Nanobody designs against ribonuclease VapC

The target is ribonuclease VapC from Lentisphaerota: MNRVLIDTNVYSRGLVGDPWSKDILRQSEELLMCPIVAGELFSGFKNGSRNSHNRSIFQKFLASPRVTVISMALETSEFYSVVLEQLRNQGTPIPTNDIWIAACAMEHGAHLATTDNHFRHIKGLLAVFPEES

The starting nanobody, numbered sequentially along its chain, is: QVQLVESGGGLVRPGGSLRLSCAASGSDGRFIIMGWYRQAPGKQRELVARIFIGGSTKYADSVKGRFTISRDNAKNAVYLQMNSLKPEDTAVYYCNARLLKDGLEDYWGQGTQVTVSS

The predicted pose of the binder on its target:
Amino acid sequence: MNRVLIDTNVYSRGLVGDPWSKDILRQSEELLMCPIVAGELFSGFKNGSRNSHNRSIFQKFLASPRVTVISMALETSEFYSVVLEQLRNQGTPIPTNDIWIAACAMEHGAHLATTDNHFRHIKGLLAVFPEES
Amino acid sequence: QVQLVESGGGLVRPGGSLRLSCAASGSDGRFIIMGWYRQAPGKQRELVARIFIGGSTKYADSVKGRFTISRDNAKNAVYLQMNSLKPEDTAVYYCNARLLKDGLEDYWGQGTQVTVSS
């Protein structure tokens, strides 16, 4: 995959050695970090006993030439409204942060790498999940 | 099948105006983005303007204030009013539409030539 937006769990699981998440982080040509995912990570770092350590690791990750922190724009909000309308019409609500994450991925033509099955409800989203059999 | 049909290109003197039109047919889905790209000889295709189904627009810096994009959602049509044309606007102009149905897919027109020349 050339361009991948990663979910919070993919980042965290990849760091602790989960094989699928680690492969996503190592093998993708371009990794996108959206502000919503970064905010979830920062919040998680504050709840643990290793905030400074975790922020230092994240800072090194963001400094990689393959990693781009993307911005939220009015165009992102257009994708958000399309996704939210779709989910309401289907009767399949998902958490608000997940709608924004999906909007970012769609806006940038990226695959969303995630472990969260909520994203399966979103038509038009290119998503990649761990294999399960 | 989705088809995009452009019209309105042609030859015009510097300072002149043209209006491009594009109609999309062949789908019961929603064209959430419609727009115009252009490609001059030896150059890469570049965004000129795009418009979302909700009305939000984006313009290339080189055309701001001179070009206006609009759309008619009922007709699945997009229009580009090009005023104060310059020789550097000479290119093939391509209609683009992004369709949301079961997936999110891009479609392109065949292009219409715009030539700005004395």

All structures and binding outcomes here come from computed predictions of the interface, not from measurements.

The first design puts L100R in the nanobody's CDR3 and ranks far worse than its parent, the starting sequence. L100 only grazes the target's V82, Q86, K123 and G124, yet with arginine the complex cannot be modelled with confidence. A long, positively charged side chain may be unwelcome beside V82 and K123.

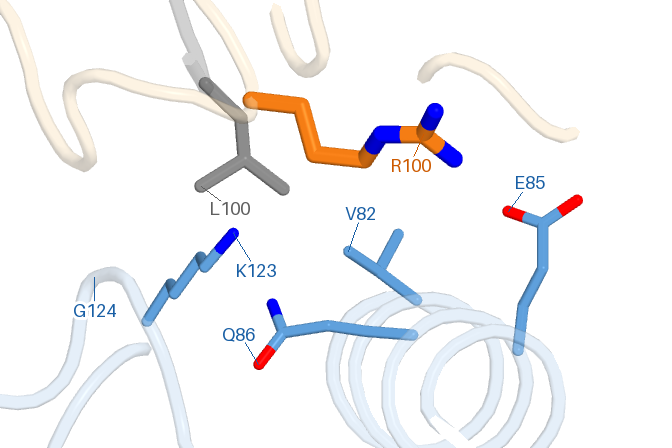
L100R laid onto the parent's pose near target V82, E85, Q86, K123 and G124, with the old side chain gray, the new one orange and target residues blue. These views use one predicted model apiece and draw its polar contacts as dashes; the text counts only contacts that most of the models share.

F52W, in CDR2, ranks worse than the parent. The phenylalanine rests against the target's helical residues E75, E78 and F79, while the tryptophan design has no reliable pose. The larger ring may be hard to accommodate in this sequence, but there are no modelled contacts to confirm that.

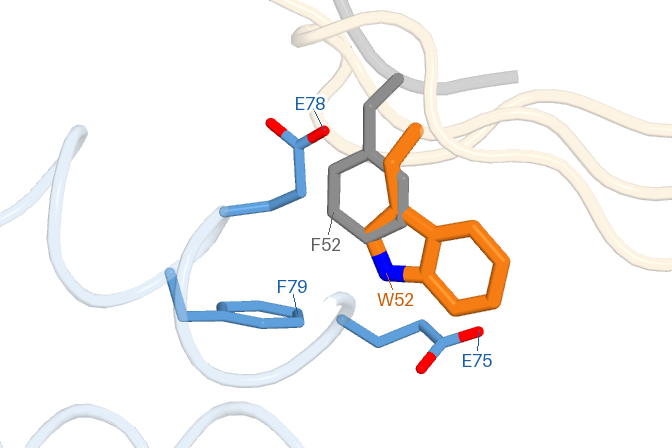
F52W with target E75, E78 and F79.

The pair I33W/R98M is expected to give a weaker binder. In the parent, I33 of CDR1 lies against the target's F79, and R98 of CDR3 brushes F79 and M106. The design adds bulk and removes a charge around the same aromatic residue, and its placement is uncertain. Neither substitution can be blamed individually.

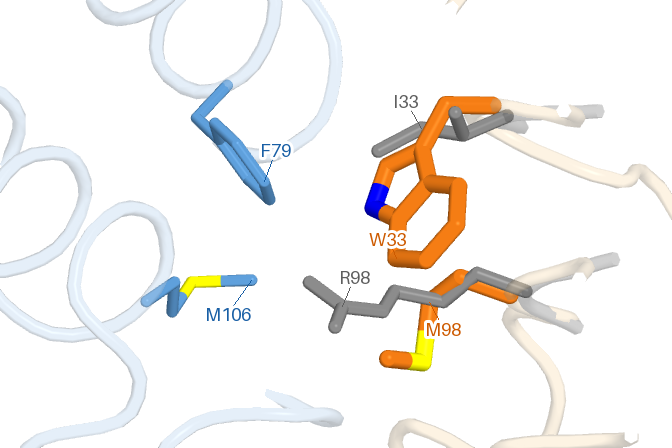
I33W/R98M with target F79 and M106.

With S56T in CDR2, the design ranks better. Serine already hydrogen-bonds to the target's E78 and sits against it. Threonine keeps both interactions and adds a backbone hydrogen bond to E78, perhaps because its branched side chain steadies the loop while preserving the hydroxyl. CDR3 shifts too: L100 settles onto the target's M106 and G124, G103 forms a backbone-to-backbone hydrogen bond with G124, and L104 leaves G124. The benefit may therefore extend beyond the substituted position. This design becomes the parent.

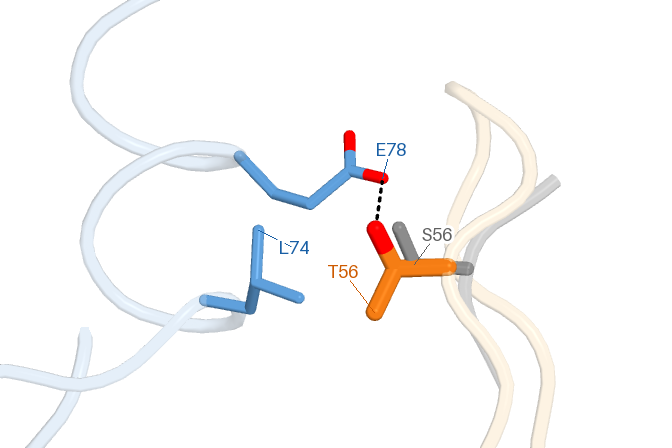
S56T with target L74 and E78.

D102N, in CDR3, also ranks higher. Both aspartate and asparagine make only glancing contact with the target's loop residues G124 and L126, so the contacts do not explain the gain. One possibility is that a neutral amide is easier than a carboxylate to hold near backbone carbonyls and a leucine. The parent now carries S56T/D102N.

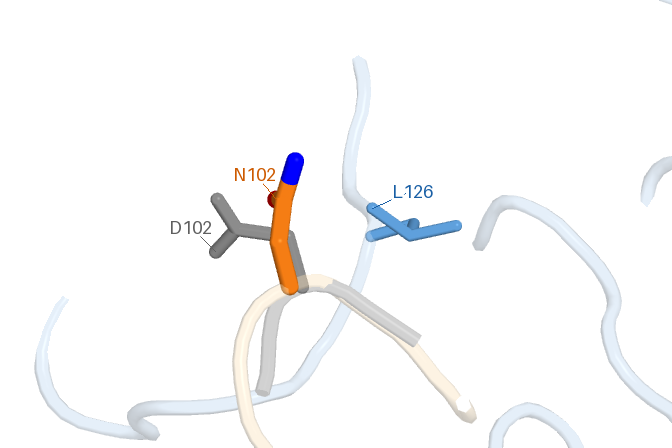
D102N with target L126.

I32M, in CDR1, leaves the ranking about where it was. Isoleucine by now lies against the target's F79 and V82, and the longer, more flexible methionine covers both and also reaches E78. The extra reach brings no clear advantage, and the parent keeps isoleucine.

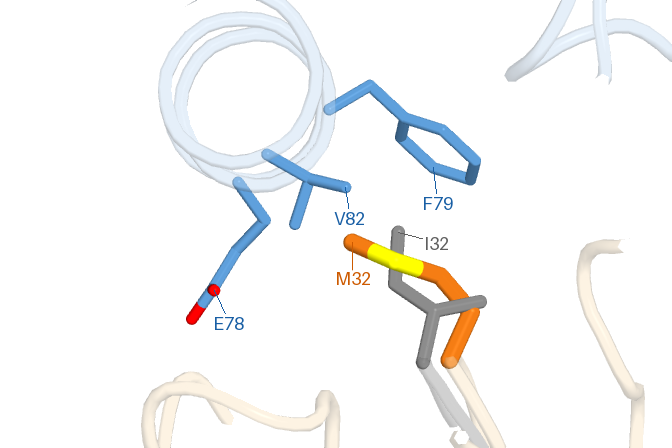
I32M with target E78, F79 and V82.

F52W, this time on the S56T/D102N parent, ranks about level with it. Tryptophan stays against the target's E75 and E78 but gives up phenylalanine's contact with F79. The substitution is not kept, although a change that hurt the starting sequence is now tolerated, possibly because the rest of the interface is better anchored.

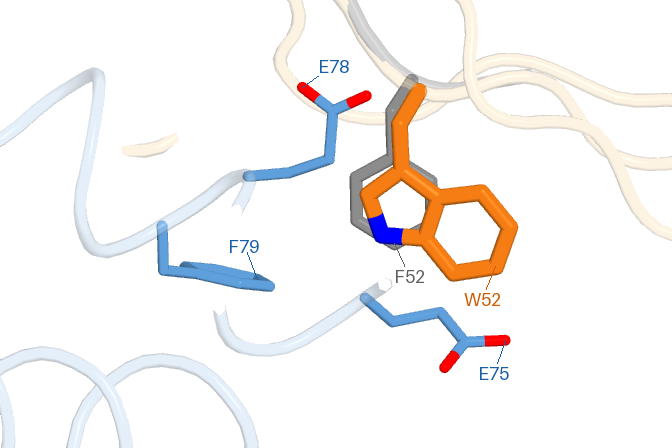
F52W with target E75, E78 and F79.

Combining them as I32M/F52W gives a design that is expected to be a stronger binder. M32 covers the target's F79 and V82, as isoleucine did, and W52 lies on E75 and E78, again without F79. Nearby, the nanobody's R30 gains contact with V82. Since neither substitution helps this parent alone, the gain appears to need both, perhaps because flexible methionine adapts to the fit that the larger ring imposes. Both are carried forward, making the parent I32M/F52W/S56T/D102N.

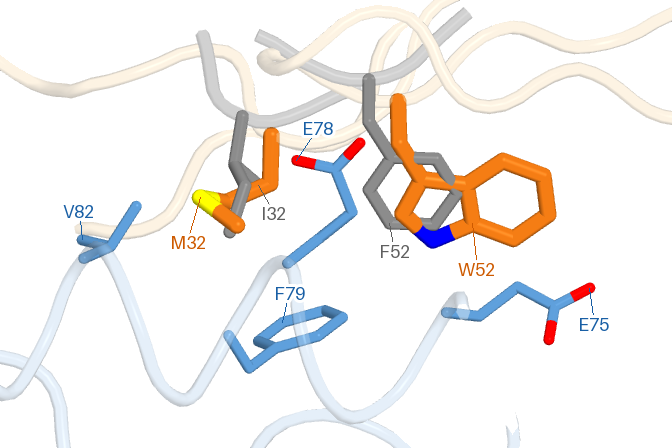
I32M/F52W with target E75, E78, F79 and V82.

N102W ranks far lower than this parent. Like asparagine, tryptophan only skims the target's G124 and L126, and it adds a similarly faint contact with L125. That small difference does not account for so large a drop. The bulky ring may disturb CDR3 without finding any real packing in return.

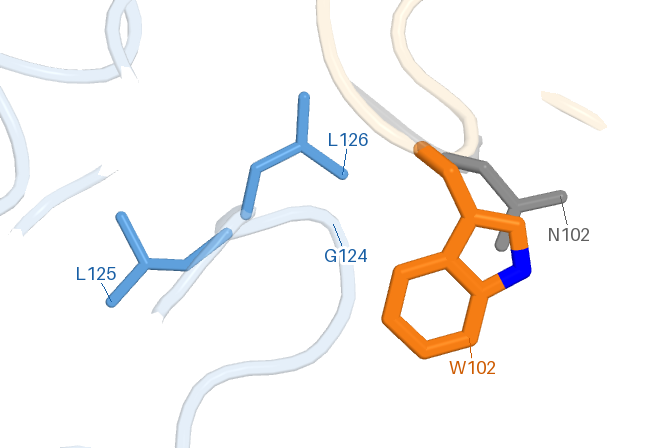
N102W with target G124, L125 and L126.

A weaker binder is expected from M32I/W52L. The restored isoleucine touches the target's F79 and V82, and leucine reaches E75, E78 and F79. The nanobody's R50 regains a salt bridge to E75 that the starting design had, while R30 loses its contact with V82. Recovering that salt bridge is evidently not enough to make up for dismantling the methionine and tryptophan pair. How much of the loss is due to leucine itself is unresolved.

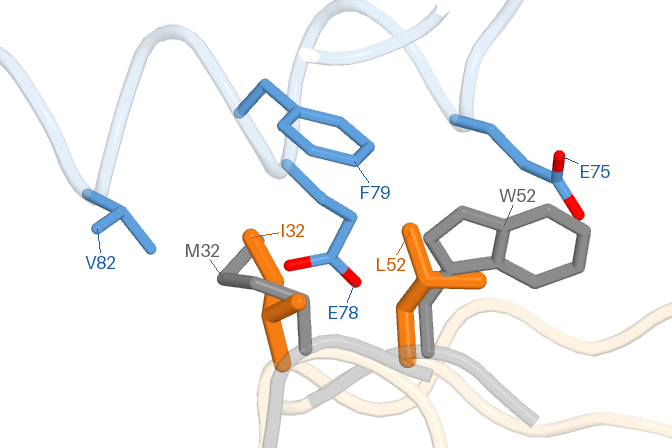
M32I/W52L with target E75, E78, F79 and V82.

G55Y/L100Y, which alters both CDR2 and CDR3, ranks worse. The backbone of G55 hydrogen-bonds to the target's E78, whereas tyrosine there loses the bond and hardly meets the glutamate. Y100 lies against M106 and G124 much as leucine does. The visible damage is in CDR2, where glycine may permit a turn that tyrosine resists, but either substitution could contribute.

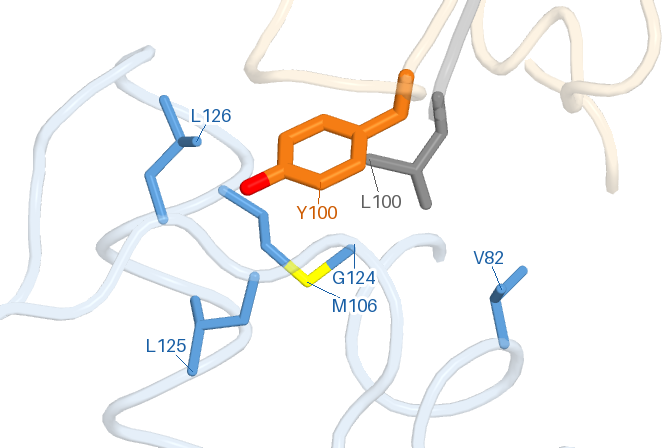
The L100Y substitution with target V82, M106, G124, L125 and L126.

The M32V design ranks lower as well. Valine keeps the contact with the target's F79 but no longer reaches V82, and the nanobody's R30 also comes away from V82. Methionine and isoleucine both span F79 and V82, which suggests that valine is too short for this hydrophobic patch.

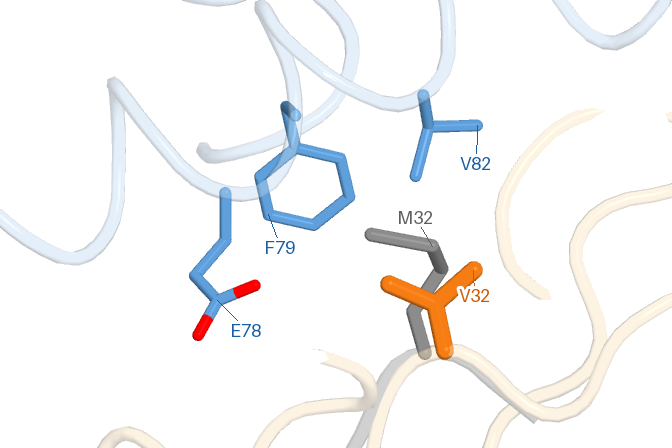
M32V with target E78, F79 and V82.

L100I is expected to be a weaker binder than the parent. Isoleucine meets the same target residues as leucine, M106 and G124, so the local contacts offer no explanation. In CDR1, M32 picks up E78 while R30 loses V82. Moving the side chain's branch closer to the backbone may slightly alter how the whole nanobody sits.

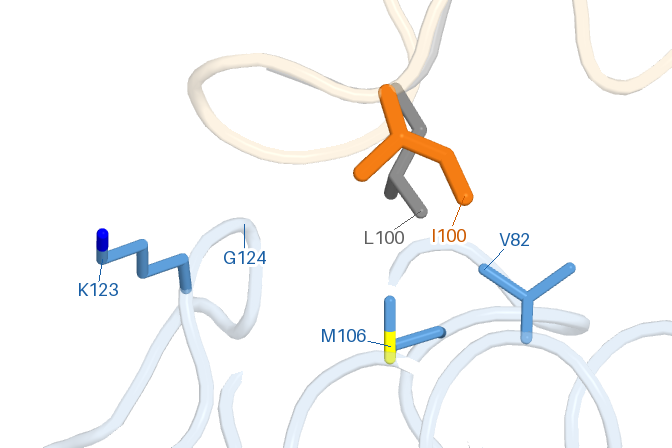
L100I with target V82, M106, K123 and G124.

With T56D, the design ranks far worse. In this parent, threonine rests on the target's L74 and E78 and hydrogen-bonds to E78 through both side chain and backbone. The aspartate design yields no dependable pose. A likely reason is that it replaces a hydrogen-bond donor, which serine and threonine both supply, with a negative charge facing a glutamate.

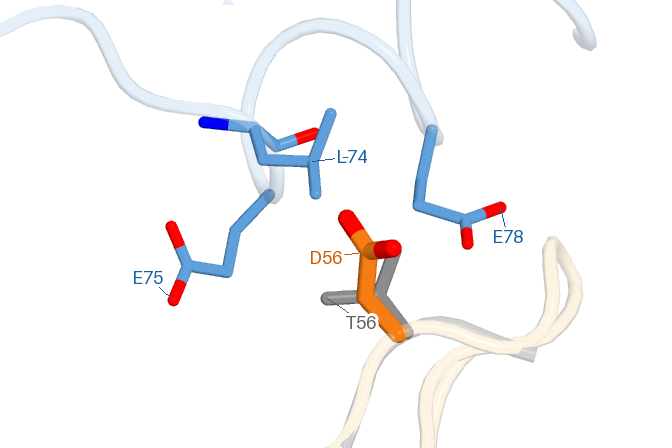
T56D laid onto the parent's pose near target L74, E75 and E78.

R30K, in CDR1, makes little difference to the ranking. Arginine lies against the target's V82 and forms a salt bridge with E85, while lysine keeps only the V82 contact. The salt bridge thus seems dispensable, at least when a long, positive side chain remains. The parent retains arginine.

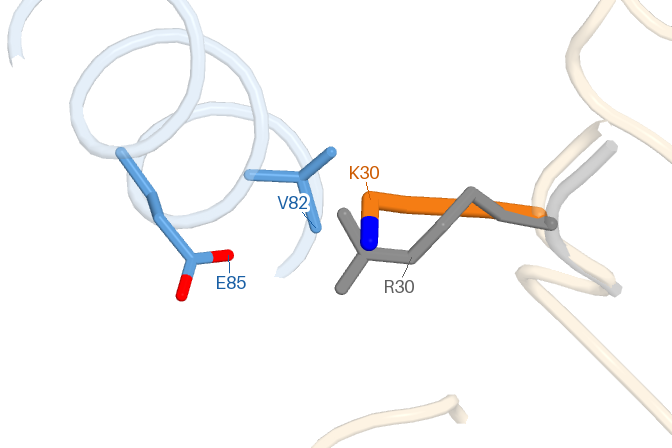
R30K with target V82 and E85.

L104Y, in CDR3, ranks far below the parent. Leucine here sits against the target's F79. Tyrosine instead lies on M106, G109 and L126 and hydrogen-bonds to the backbone of A110 and L126. Meanwhile the nanobody's L100 loses its packing on G124, G103 loses its backbone bond to G124, and R30 loses V82. The tyrosine appears to win its new contacts by pulling CDR3 out of a more favorable arrangement.

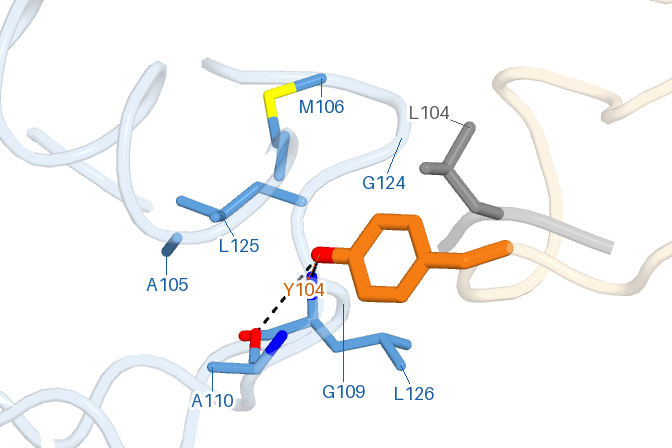
L104Y with target A105, M106, G109, A110, G124, L125 and L126.

G54P, in CDR2, is expected to be a much weaker binder. G54 makes a backbone hydrogen bond to the target's E78, and with proline no trustworthy pose emerges. Proline has no backbone NH to donate and sharply restricts the chain, so it probably removes the bond and distorts the turn that presents G55 and T56.

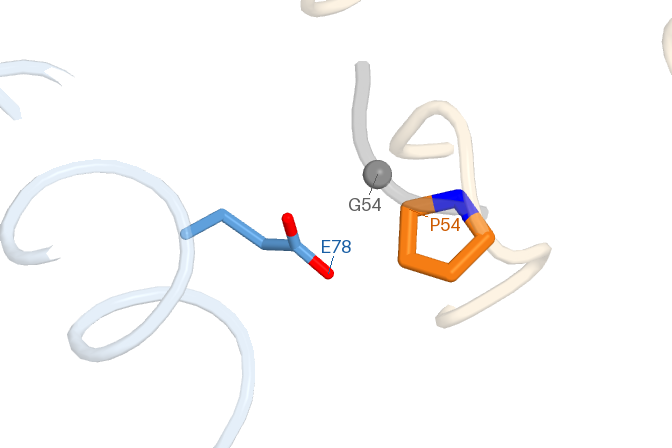
G54P with target E78.

The best design overall is I32M/F52W/S56T/D102N, which ranks far better than the start and has a predicted interface of moderate confidence. Its sequence is: QVQLVESGGGLVRPGGSLRLSCAASGSDGRFMIMGWYRQAPGKQRELVARIWIGGTTKYADSVKGRFTISRDNAKNAVYLQMNSLKPEDTAVYYCNARLLKNGLEDYWGQGTQVTVSS

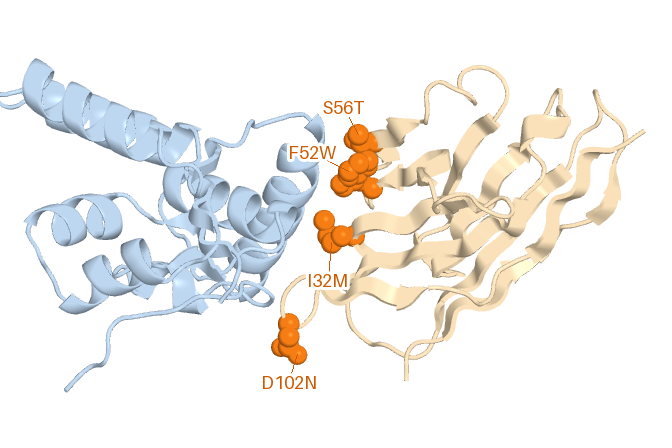
The whole final complex, with the target pale blue, the nanobody pale orange and side chains that differ from the start as orange spheres.

The predictions favor a binder that surrounds the target's E78 with hydrogen-bond donors from CDR2. That means glycine at nanobody positions 54 and 55 and a small hydroxyl side chain at 56, where threonine outranks serine. Beside these, they favor tryptophan at 52, against the target's E75 and E78, paired with methionine at 32 to span F79 and V82. Arginine or lysine serves at position 30, and its packing on V82 tracks the rankings better than its salt bridge to E85 does.

In CDR3, the predictions favor leucine at 100 against the target's M106 and G124, leucine at 104 against F79, and an intact backbone bond from G103 to G124. Position 102 does best with asparagine, a small, neutral, polar residue. The choices to avoid are a negative charge facing E78, proline in the CDR2 turn, a side chain as short as valine at 32, arginine or isoleucine at 100, and large aromatics at 102 or 104. Extra contacts alone do not earn a better ranking on this target, and substitutions that are neutral separately can be worth trying together.